User: The target is an Hsp20/alpha crystallin family protein from Betaproteobacteria: MARLMDDQPMMRIDLKEDDKQFVVTAELPGVNKEDIKVSIEGNQVSLSAEVKREKEEKDGERVLRSERYHGRVARTLLLDDSVDQAKSKARYENGVLELTLPKAQQGVSKLLEIA

The starting binder is a nanobody: QVQLVESGGGLVQAGGSLRLSCAASRRISSDYSMAWFRQAPGKEREFVAKIGLDINLLTYGDSVKGRFTISRDKGKNTVYLQMDSLKPEDTAVYYCAAIKTDEGSNDPGYYDYWGQGTQVTVSS

Predicted starting complex, target first:
Amino acid sequence: MARLMDDQPMMRIDLKEDDKQFVVTAELPGVNKEDIKVSIEGNQVSLSAEVKREKEEKDGERVLRSERYHGRVARTLLLDDSVDQAKSKARYENGVLELTLPKAQQGVSKLLEIA
Amino acid sequence: QVQLVESGGGLVQAGGSLRLSCAASRRISSDYSMAWFRQAPGKEREFVAKIGLDINLLTYGDSVKGRFTISRDKGKNTVYLQMDSLKPEDTAVYYCAAIKTDEGSNDPGYYDYWGQGTQVTVSS
């Protein structure tokens, strides 16, 4: 009996950054929005989702091959800056989760008004 | 017209747990997030936790991270706050509130809907 290989699929993620925010894009095909969980703690972003099995086979069908993963998938990201969790947003469309994660505003100097 | 009603408050010893519930009088649009705030006597309302009703986007105030867990049922009518490892400093009136997610704020002044509050008292 061979040692079990890690069969859990890695959640595929693109991470982009500009001066004001991070944008995370994650592929999560076939997942219900209610089964997606995103948690933000400082500079840490945790994503998880439950990939549920599709409907049962129709009458007369038999399974010839089954390679799709069903179960929980998760990914944790550590970003270079803290995230403003209050202004963070998530959107899920067409099997893709998009997170807009503004950077936390800390140490911002006040500008004097020109009189 | 949406009414939010909190329940589950009470008296508990330090180190104990409570679970608060916030029931909405009708289904709340997935464009909203639901949040918990708390207010101790003589203090301003403090953000506790928030959950998006479309995507479960969870955020927590610094003072409760690791001890409190926000969640909701699948019908989007009820939001819960599981409070573990309670301290006397957690004593406050806890309020449920709702905000459109696009407004993205933990400032109580941005929230459109509020409940009446439920008292939580943590004894030494």

Where do they meet?

Advisor: The binder's CDR2 lies along the target's Lys33 to Ile40, a stretch running from helix into strand, and also reaches target residues between Gln85 and Tyr92. Numbering is sequential along each chain, not an antibody scheme. All structures and effects of substitutions here come from computational prediction, not measurement.

User: The first round combines binder substitutions Asp54→Glu in CDR2 with Glu103→Lys and Ser105→Thr in CDR3. Asp54 forms a salt bridge with target Lys33, Glu103 has no steady partner, and Ser105 grazes target Ala86. What happens?

Advisor: The combination is expected to enhance affinity and becomes the incumbent. Glu54 keeps the salt bridge, and the CDR3 positions stay peripheral. Binder Lys65 gains contact with target Glu41, while binder Ile55 loses target Lys33. Glutamate's longer reach may help, but no substitution can be credited individually.

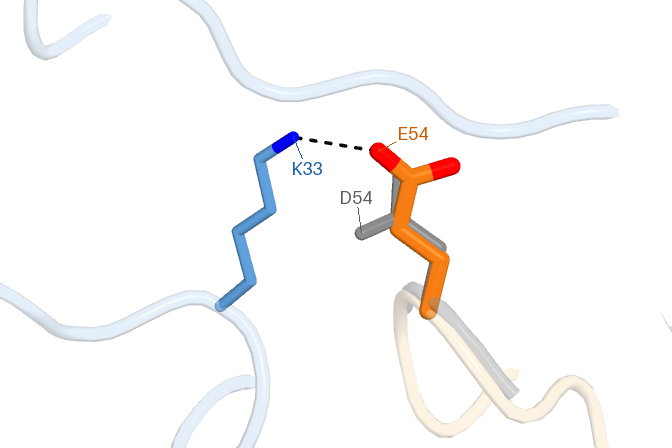
Asp54→Glu beside target Lys33, with the old side chain gray, the new one orange and target residues blue. Throughout, dashed lines are the polar contacts of just the one model drawn; a bond that most other predictions lack is treated as absent in the text.

User: What about Thr59→Gly? This CDR2 threonine rests against target Gln85.

Advisor: It ranks better and is carried forward. Gly59 only brushes Gln85, and binder Tyr60 loses its backbone hydrogen bond to that residue. The Lys65 contact also goes, while binder Leu58 gains contact with target Ser39. Removing the side chain may let CDR2 settle against the target strand.

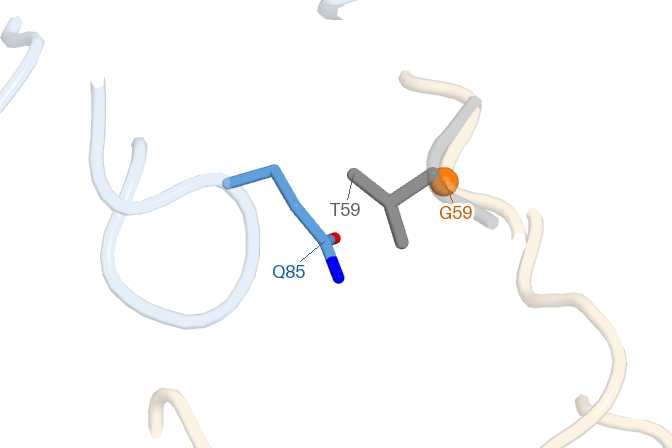
Thr59→Gly with target Gln85.

User: Glu54 is salt-bridged to target Lys33. How does Glu54→Gln fare?

Advisor: It is predicted to diminish binding sharply. Gln54 merely skims target Lys33 and Glu34. Glutamine is about the same size but neutral, so the lost charge is the likely cause.

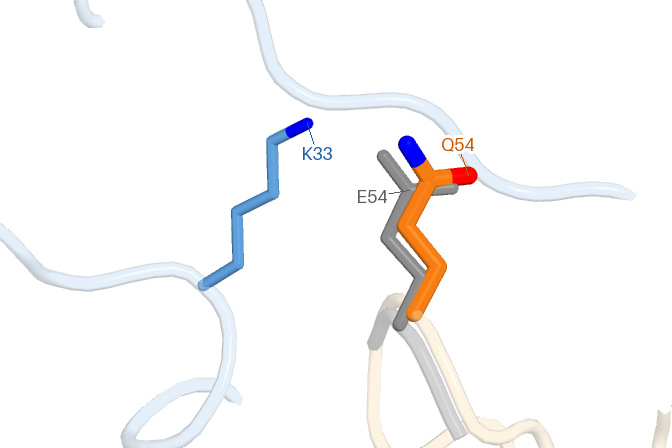
Glu54→Gln with target Lys33.

User: Suppose Glu54→Gln comes with Leu57→Ala and Gly104→Arg. Besides the Glu54 salt bridge, Leu57 contacts target Val38, Ile40 and Lys89, and Gly104 lightly touches target Ala86 and Lys87.

Advisor: This is a far poorer predicted binder, with no reliable placement on the target. Gln54 is already costly alone, so the effects of trimming the leucine and adding arginine remain unknown.

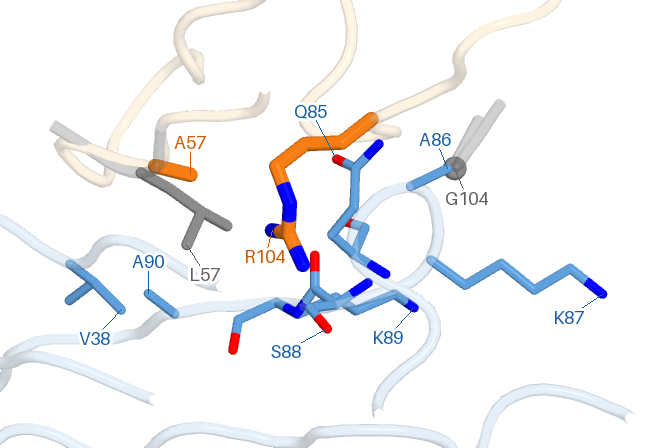
Leu57→Ala and Gly104→Arg, overlaid on the earlier design's pose, with target Val38, Ala86, Lys87 and Lys89.

User: Next come Glu54→Asp, Ile55→Val and Thr105→Ser. Glu54 pairs with target Lys33, Ile55 nestles against target Ile36, Ala90, Arg91 and Tyr92, and Thr105 grazes target Ala86.

Advisor: Together they rank far worse, and the docking becomes uncertain. Asp54 and Ser105 both occur in the starting design, which casts suspicion on valine underfilling a largely hydrophobic patch, though this round does not isolate it.

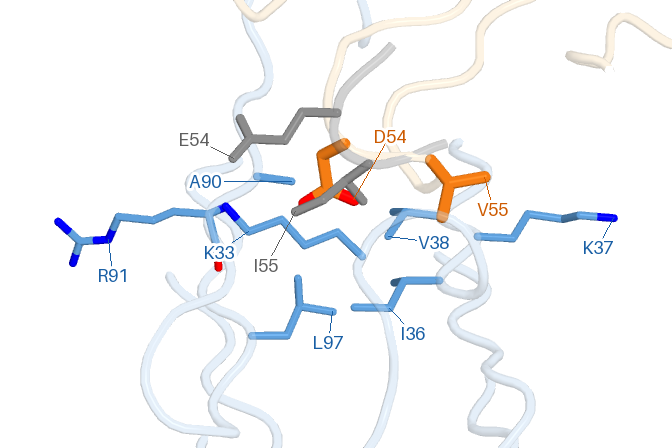
Ile55→Val and Glu54→Asp, overlaid on the earlier design's pose, with target Lys33, Ile36 and Ala90.

User: And Gly104→Trp alone, where the glycine just reaches target Ala86 and Lys87?

Advisor: Affinity is expected to fall steeply, and no dependable binding arrangement emerges. The large ring may not fit, or CDR3 may need glycine's backbone flexibility.

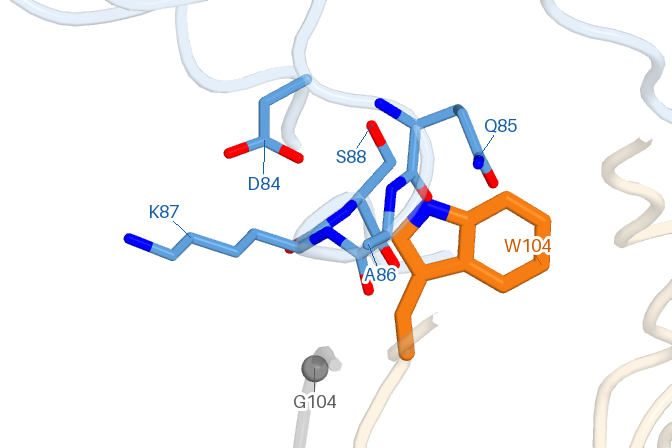
Gly104→Trp, overlaid on the earlier design's pose, near target Asp84 to Ser88.

User: What does Ile55→Trp do at the patch formed by target Ile36, Ala90, Arg91 and Tyr92?

Advisor: It is predicted to be highly damaging, leaving the complex poorly defined. Tryptophan is hydrophobic too, but probably too bulky for the space isoleucine occupies.

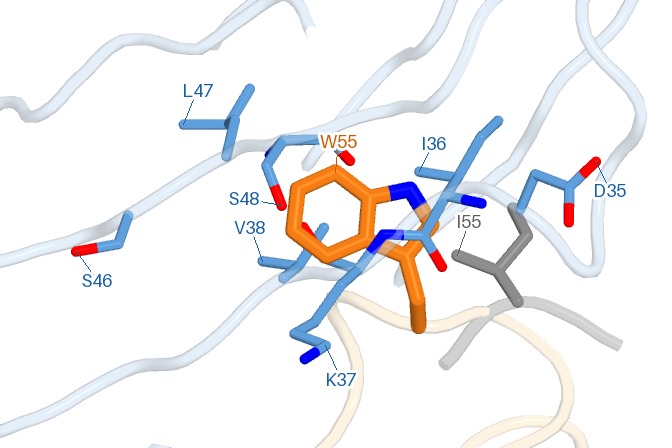
Ile55→Trp, overlaid on the earlier design's pose, with target Ile36, Lys37 and Val38.

User: Asp102 in CDR3 makes only glancing contact with target Lys89. What about Asp102→Trp?

Advisor: That ranks far worse, without a trustworthy pose. So faint a contact hardly explains the result. Aspartate might support the loop's shape or offer useful charge near the lysine.

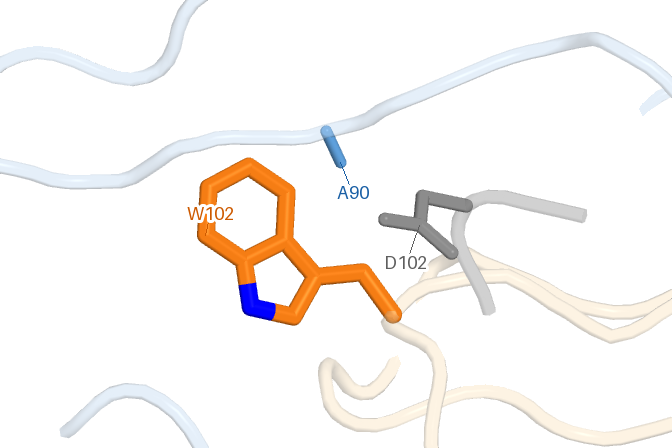
Asp102→Trp, overlaid on the earlier design's pose, with target Ala90.

User: Now Leu58→Ile. The leucine lies against target Lys37 and Ser39, and its backbone hydrogen-bonds to that of target Val38.

Advisor: This is predicted to boost binding, making it the incumbent. Ile58 keeps those contacts and restores a backbone hydrogen bond to target Ile40 seen in the starting design. Binder Ile55 regains target Lys33, and binder Lys65 regains target Glu41. Isoleucine's branching near the backbone favors an extended conformation, which may steady the strand pairing.

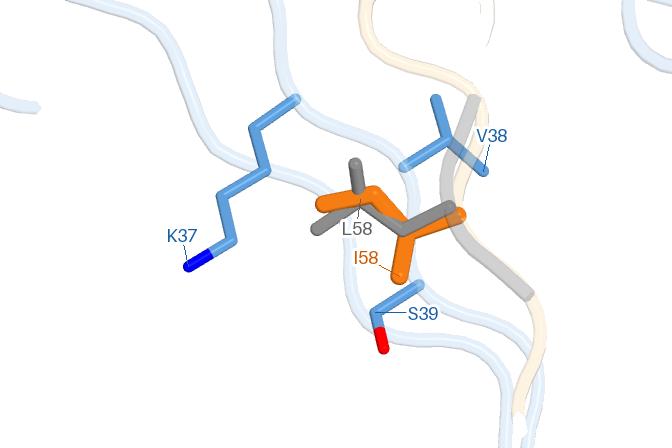
Leu58→Ile with target Lys37, Val38 and Ser39.

User: How about Ile58→Leu, Gly59→Thr and Ile99→Arg? Ile58 pairs with the target strand, Gly59 brushes target Ile40 and Gln85, and Ile99 in CDR3 has no lasting target contact.

Advisor: A large reduction in affinity is expected, and the binder's position is unresolved. Two favorable substitutions are undone at once, and arginine might also disturb CDR3, but their shares cannot be separated.

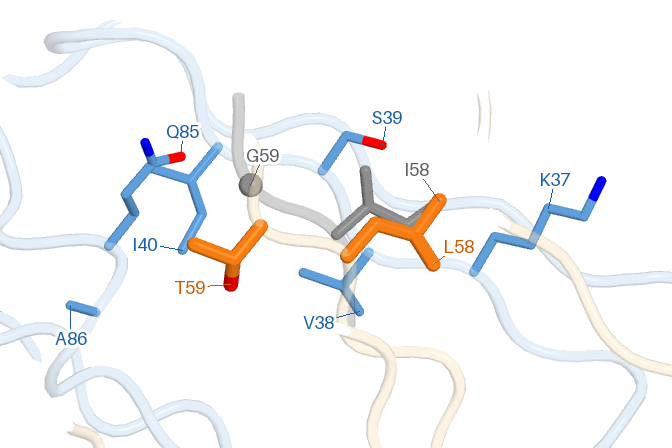
Ile58→Leu and Gly59→Thr with target Lys37 to Ile40, Gln85 and Ala86.

User: Consider Leu57→Ile, Ile58→Val and Gly59→Ser. Leu57 now contacts target Val38 and Lys89, Ile58 bonds to the backbone of target Val38 and Ile40, and Gly59 skims target Ile40 and Gln85.

Advisor: The result is a much poorer predicted binder. Ile57 touches target Val38, Ile40 and Ser88, while Val58 lacks the Ile40 hydrogen bond. Ser59 leans on Gln85, and binder Tyr60 recovers its bond there but loses target Glu41. Binder Ile55 loses target Lys33. CDR2 may be shifting back toward its less favorable arrangement with Thr59.

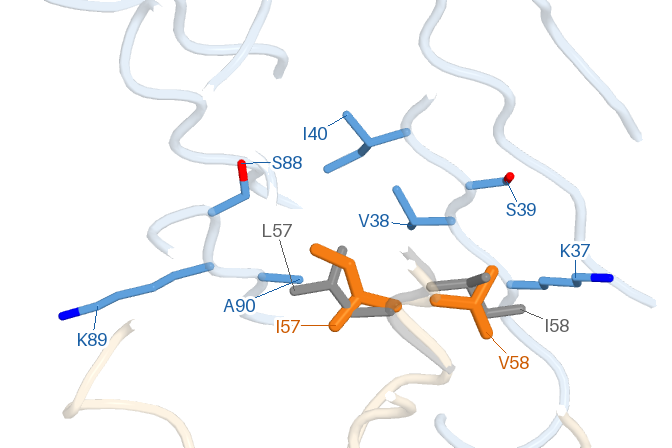
Ile58→Val and Leu57→Ile with target Lys37 to Ile40 and Ser88 to Ala90.

User: What if Glu54→His replaces the salt-bridge partner of target Lys33?

Advisor: It ranks far below the incumbent. His54 still touches Lys33 but forms no salt bridge. As with glutamine, contact without negative charge appears insufficient.

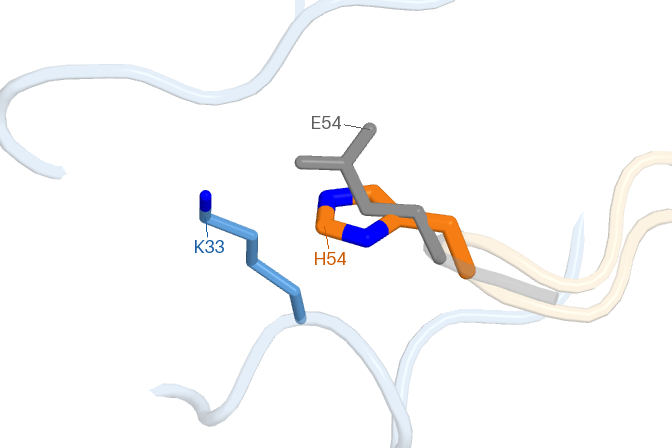
Glu54→His with target Lys33.

User: Take Ile55→Leu, Asn56→Ile and Asn106→Ile. Ile55 sits in its patch, and Asn106 grazes target Gln85 and Ala86. Asn56 hydrogen-bonds to the backbone of target Glu34 and Ile36, pairs its own backbone with Ile36 and Val38, and touches Lys37.

Advisor: The set is predicted to be severely damaging, with no convincing pose. Isoleucine cannot supply Asn56's side-chain hydrogen bonds, a plausible cost, although the other substitutions may contribute.

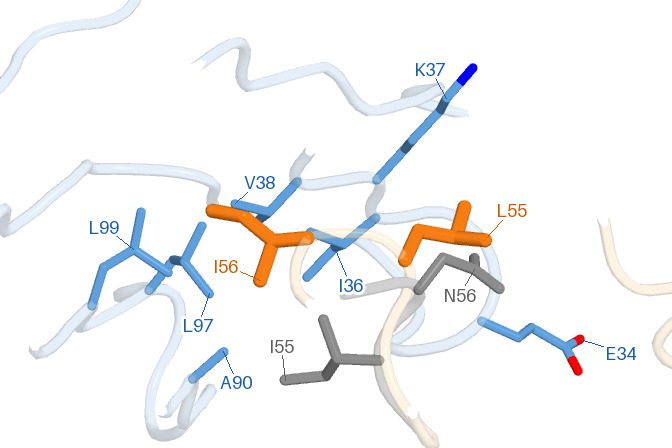
Ile55→Leu and Asn56→Ile, overlaid on the earlier design's pose, with target Glu34, Ile36, Val38 and Ala90.

User: And Leu57→Thr, Gly104→Asn and Asn106→Gly? Leu57 meets target Val38 and Lys89, while the CDR3 pair lightly touches target Gln85 to Lys87.

Advisor: Predicted binding drops greatly, and the placement is unreliable. Threonine offers less hydrophobic surface than leucine, and moving a glycine could reshape CDR3. Either might be responsible.

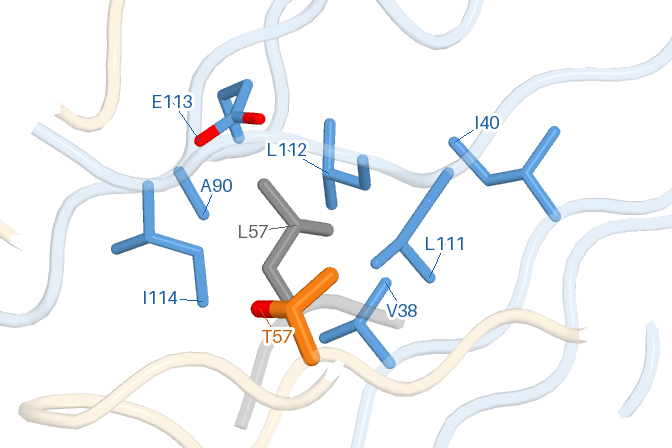
Leu57→Thr with target Val38, Ile40, Ala90 and Leu111 to Ile114.

User: What about Ile55→Leu by itself? The isoleucine contacts target Lys33, Ile36, Ala90, Arg91 and Tyr92.

Advisor: It ranks much worse. Leu55 touches the same residues, though binder Lys74 loses a salt bridge with target Asp35. The contacts explain little of so large a drop. Together with the tryptophan result, it suggests that exact shape matters here.

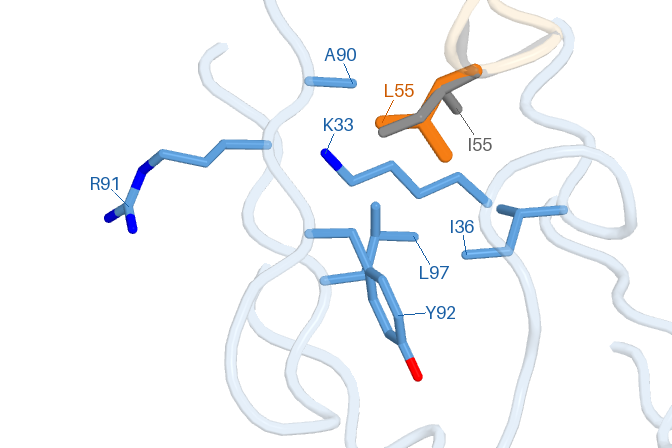
Ile55→Leu with target Lys33, Ile36, Ala90, Arg91, Tyr92 and Leu97.

User: How do Leu57→Ile, Gly104→Gln and Thr105→Lys fare? Leu57 rests on target Val38 and Lys89, Gly104 is near target Ala86 and Lys87, and Thr105 brushes Ala86.

Advisor: They are expected to reduce affinity substantially, and no well-defined complex results. Ile57 may fit less well, Gln104 may constrain the loop, and Lys105 adds positive charge near target lysines. None is isolated.

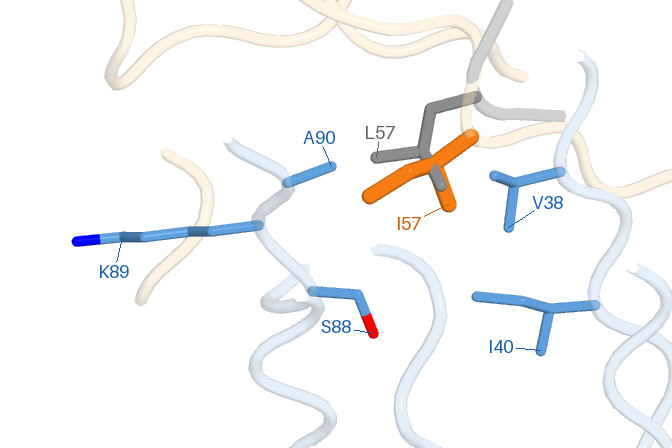
Leu57→Ile with target Val38, Ile40, Ser88, Lys89 and Ala90.

User: Which design is best overall?

Advisor: The incumbent from round nine, carrying Asp54→Glu, Leu58→Ile, Thr59→Gly, Glu103→Lys and Ser105→Thr. It is a far better predicted binder than the start, with a confidently modelled interface.

Its sequence is: QVQLVESGGGLVQAGGSLRLSCAASRRISSDYSMAWFRQAPGKEREFVAKIGLEINLIGYGDSVKGRFTISRDKGKNTVYLQMDSLKPEDTAVYYCAAIKTDKGTNDPGYYDYWGQGTQVTVSS

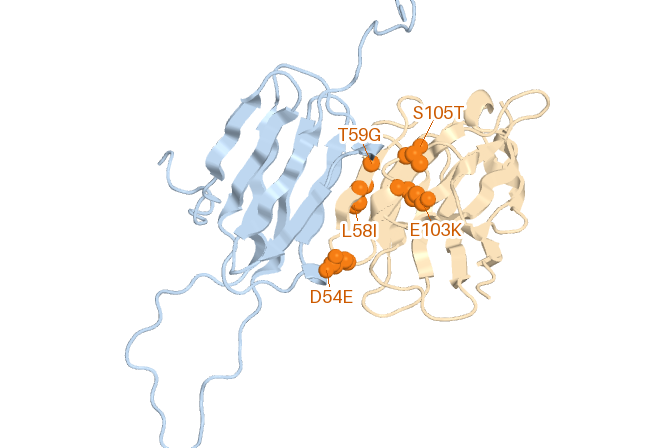
The whole final complex, with the target pale blue, the binder pale orange and side chains that differ from the start as orange spheres.

User: What does this target want from a binder?

Advisor: The predictions favor a CDR2 that pairs backbone to backbone with the target's Ile36 to Ile40 strand. Binder position 54 needs a negative charge facing target Lys33. Position 55 prefers isoleucine against target Ile36, Ala90 and Tyr92. Isoleucine at 58 and glycine at 59 each outperform the starting residue, apparently by helping the strands meet.

Asn56 supplies hydrogen bonds to the target backbone, and Leu57 covers target Val38. Both look worth keeping, although they are only changed in combinations. In the framework, Tyr60 and Lys65 meet target Glu41, and Lys74 pairs with target Asp35.

The predictions argue against neutral residues at 54, leucine or tryptophan at 55, and tryptophan at 102 or 104. Every variant replacing Gly104 ranks far worse, so even positions that scarcely reach the target may have little freedom to change.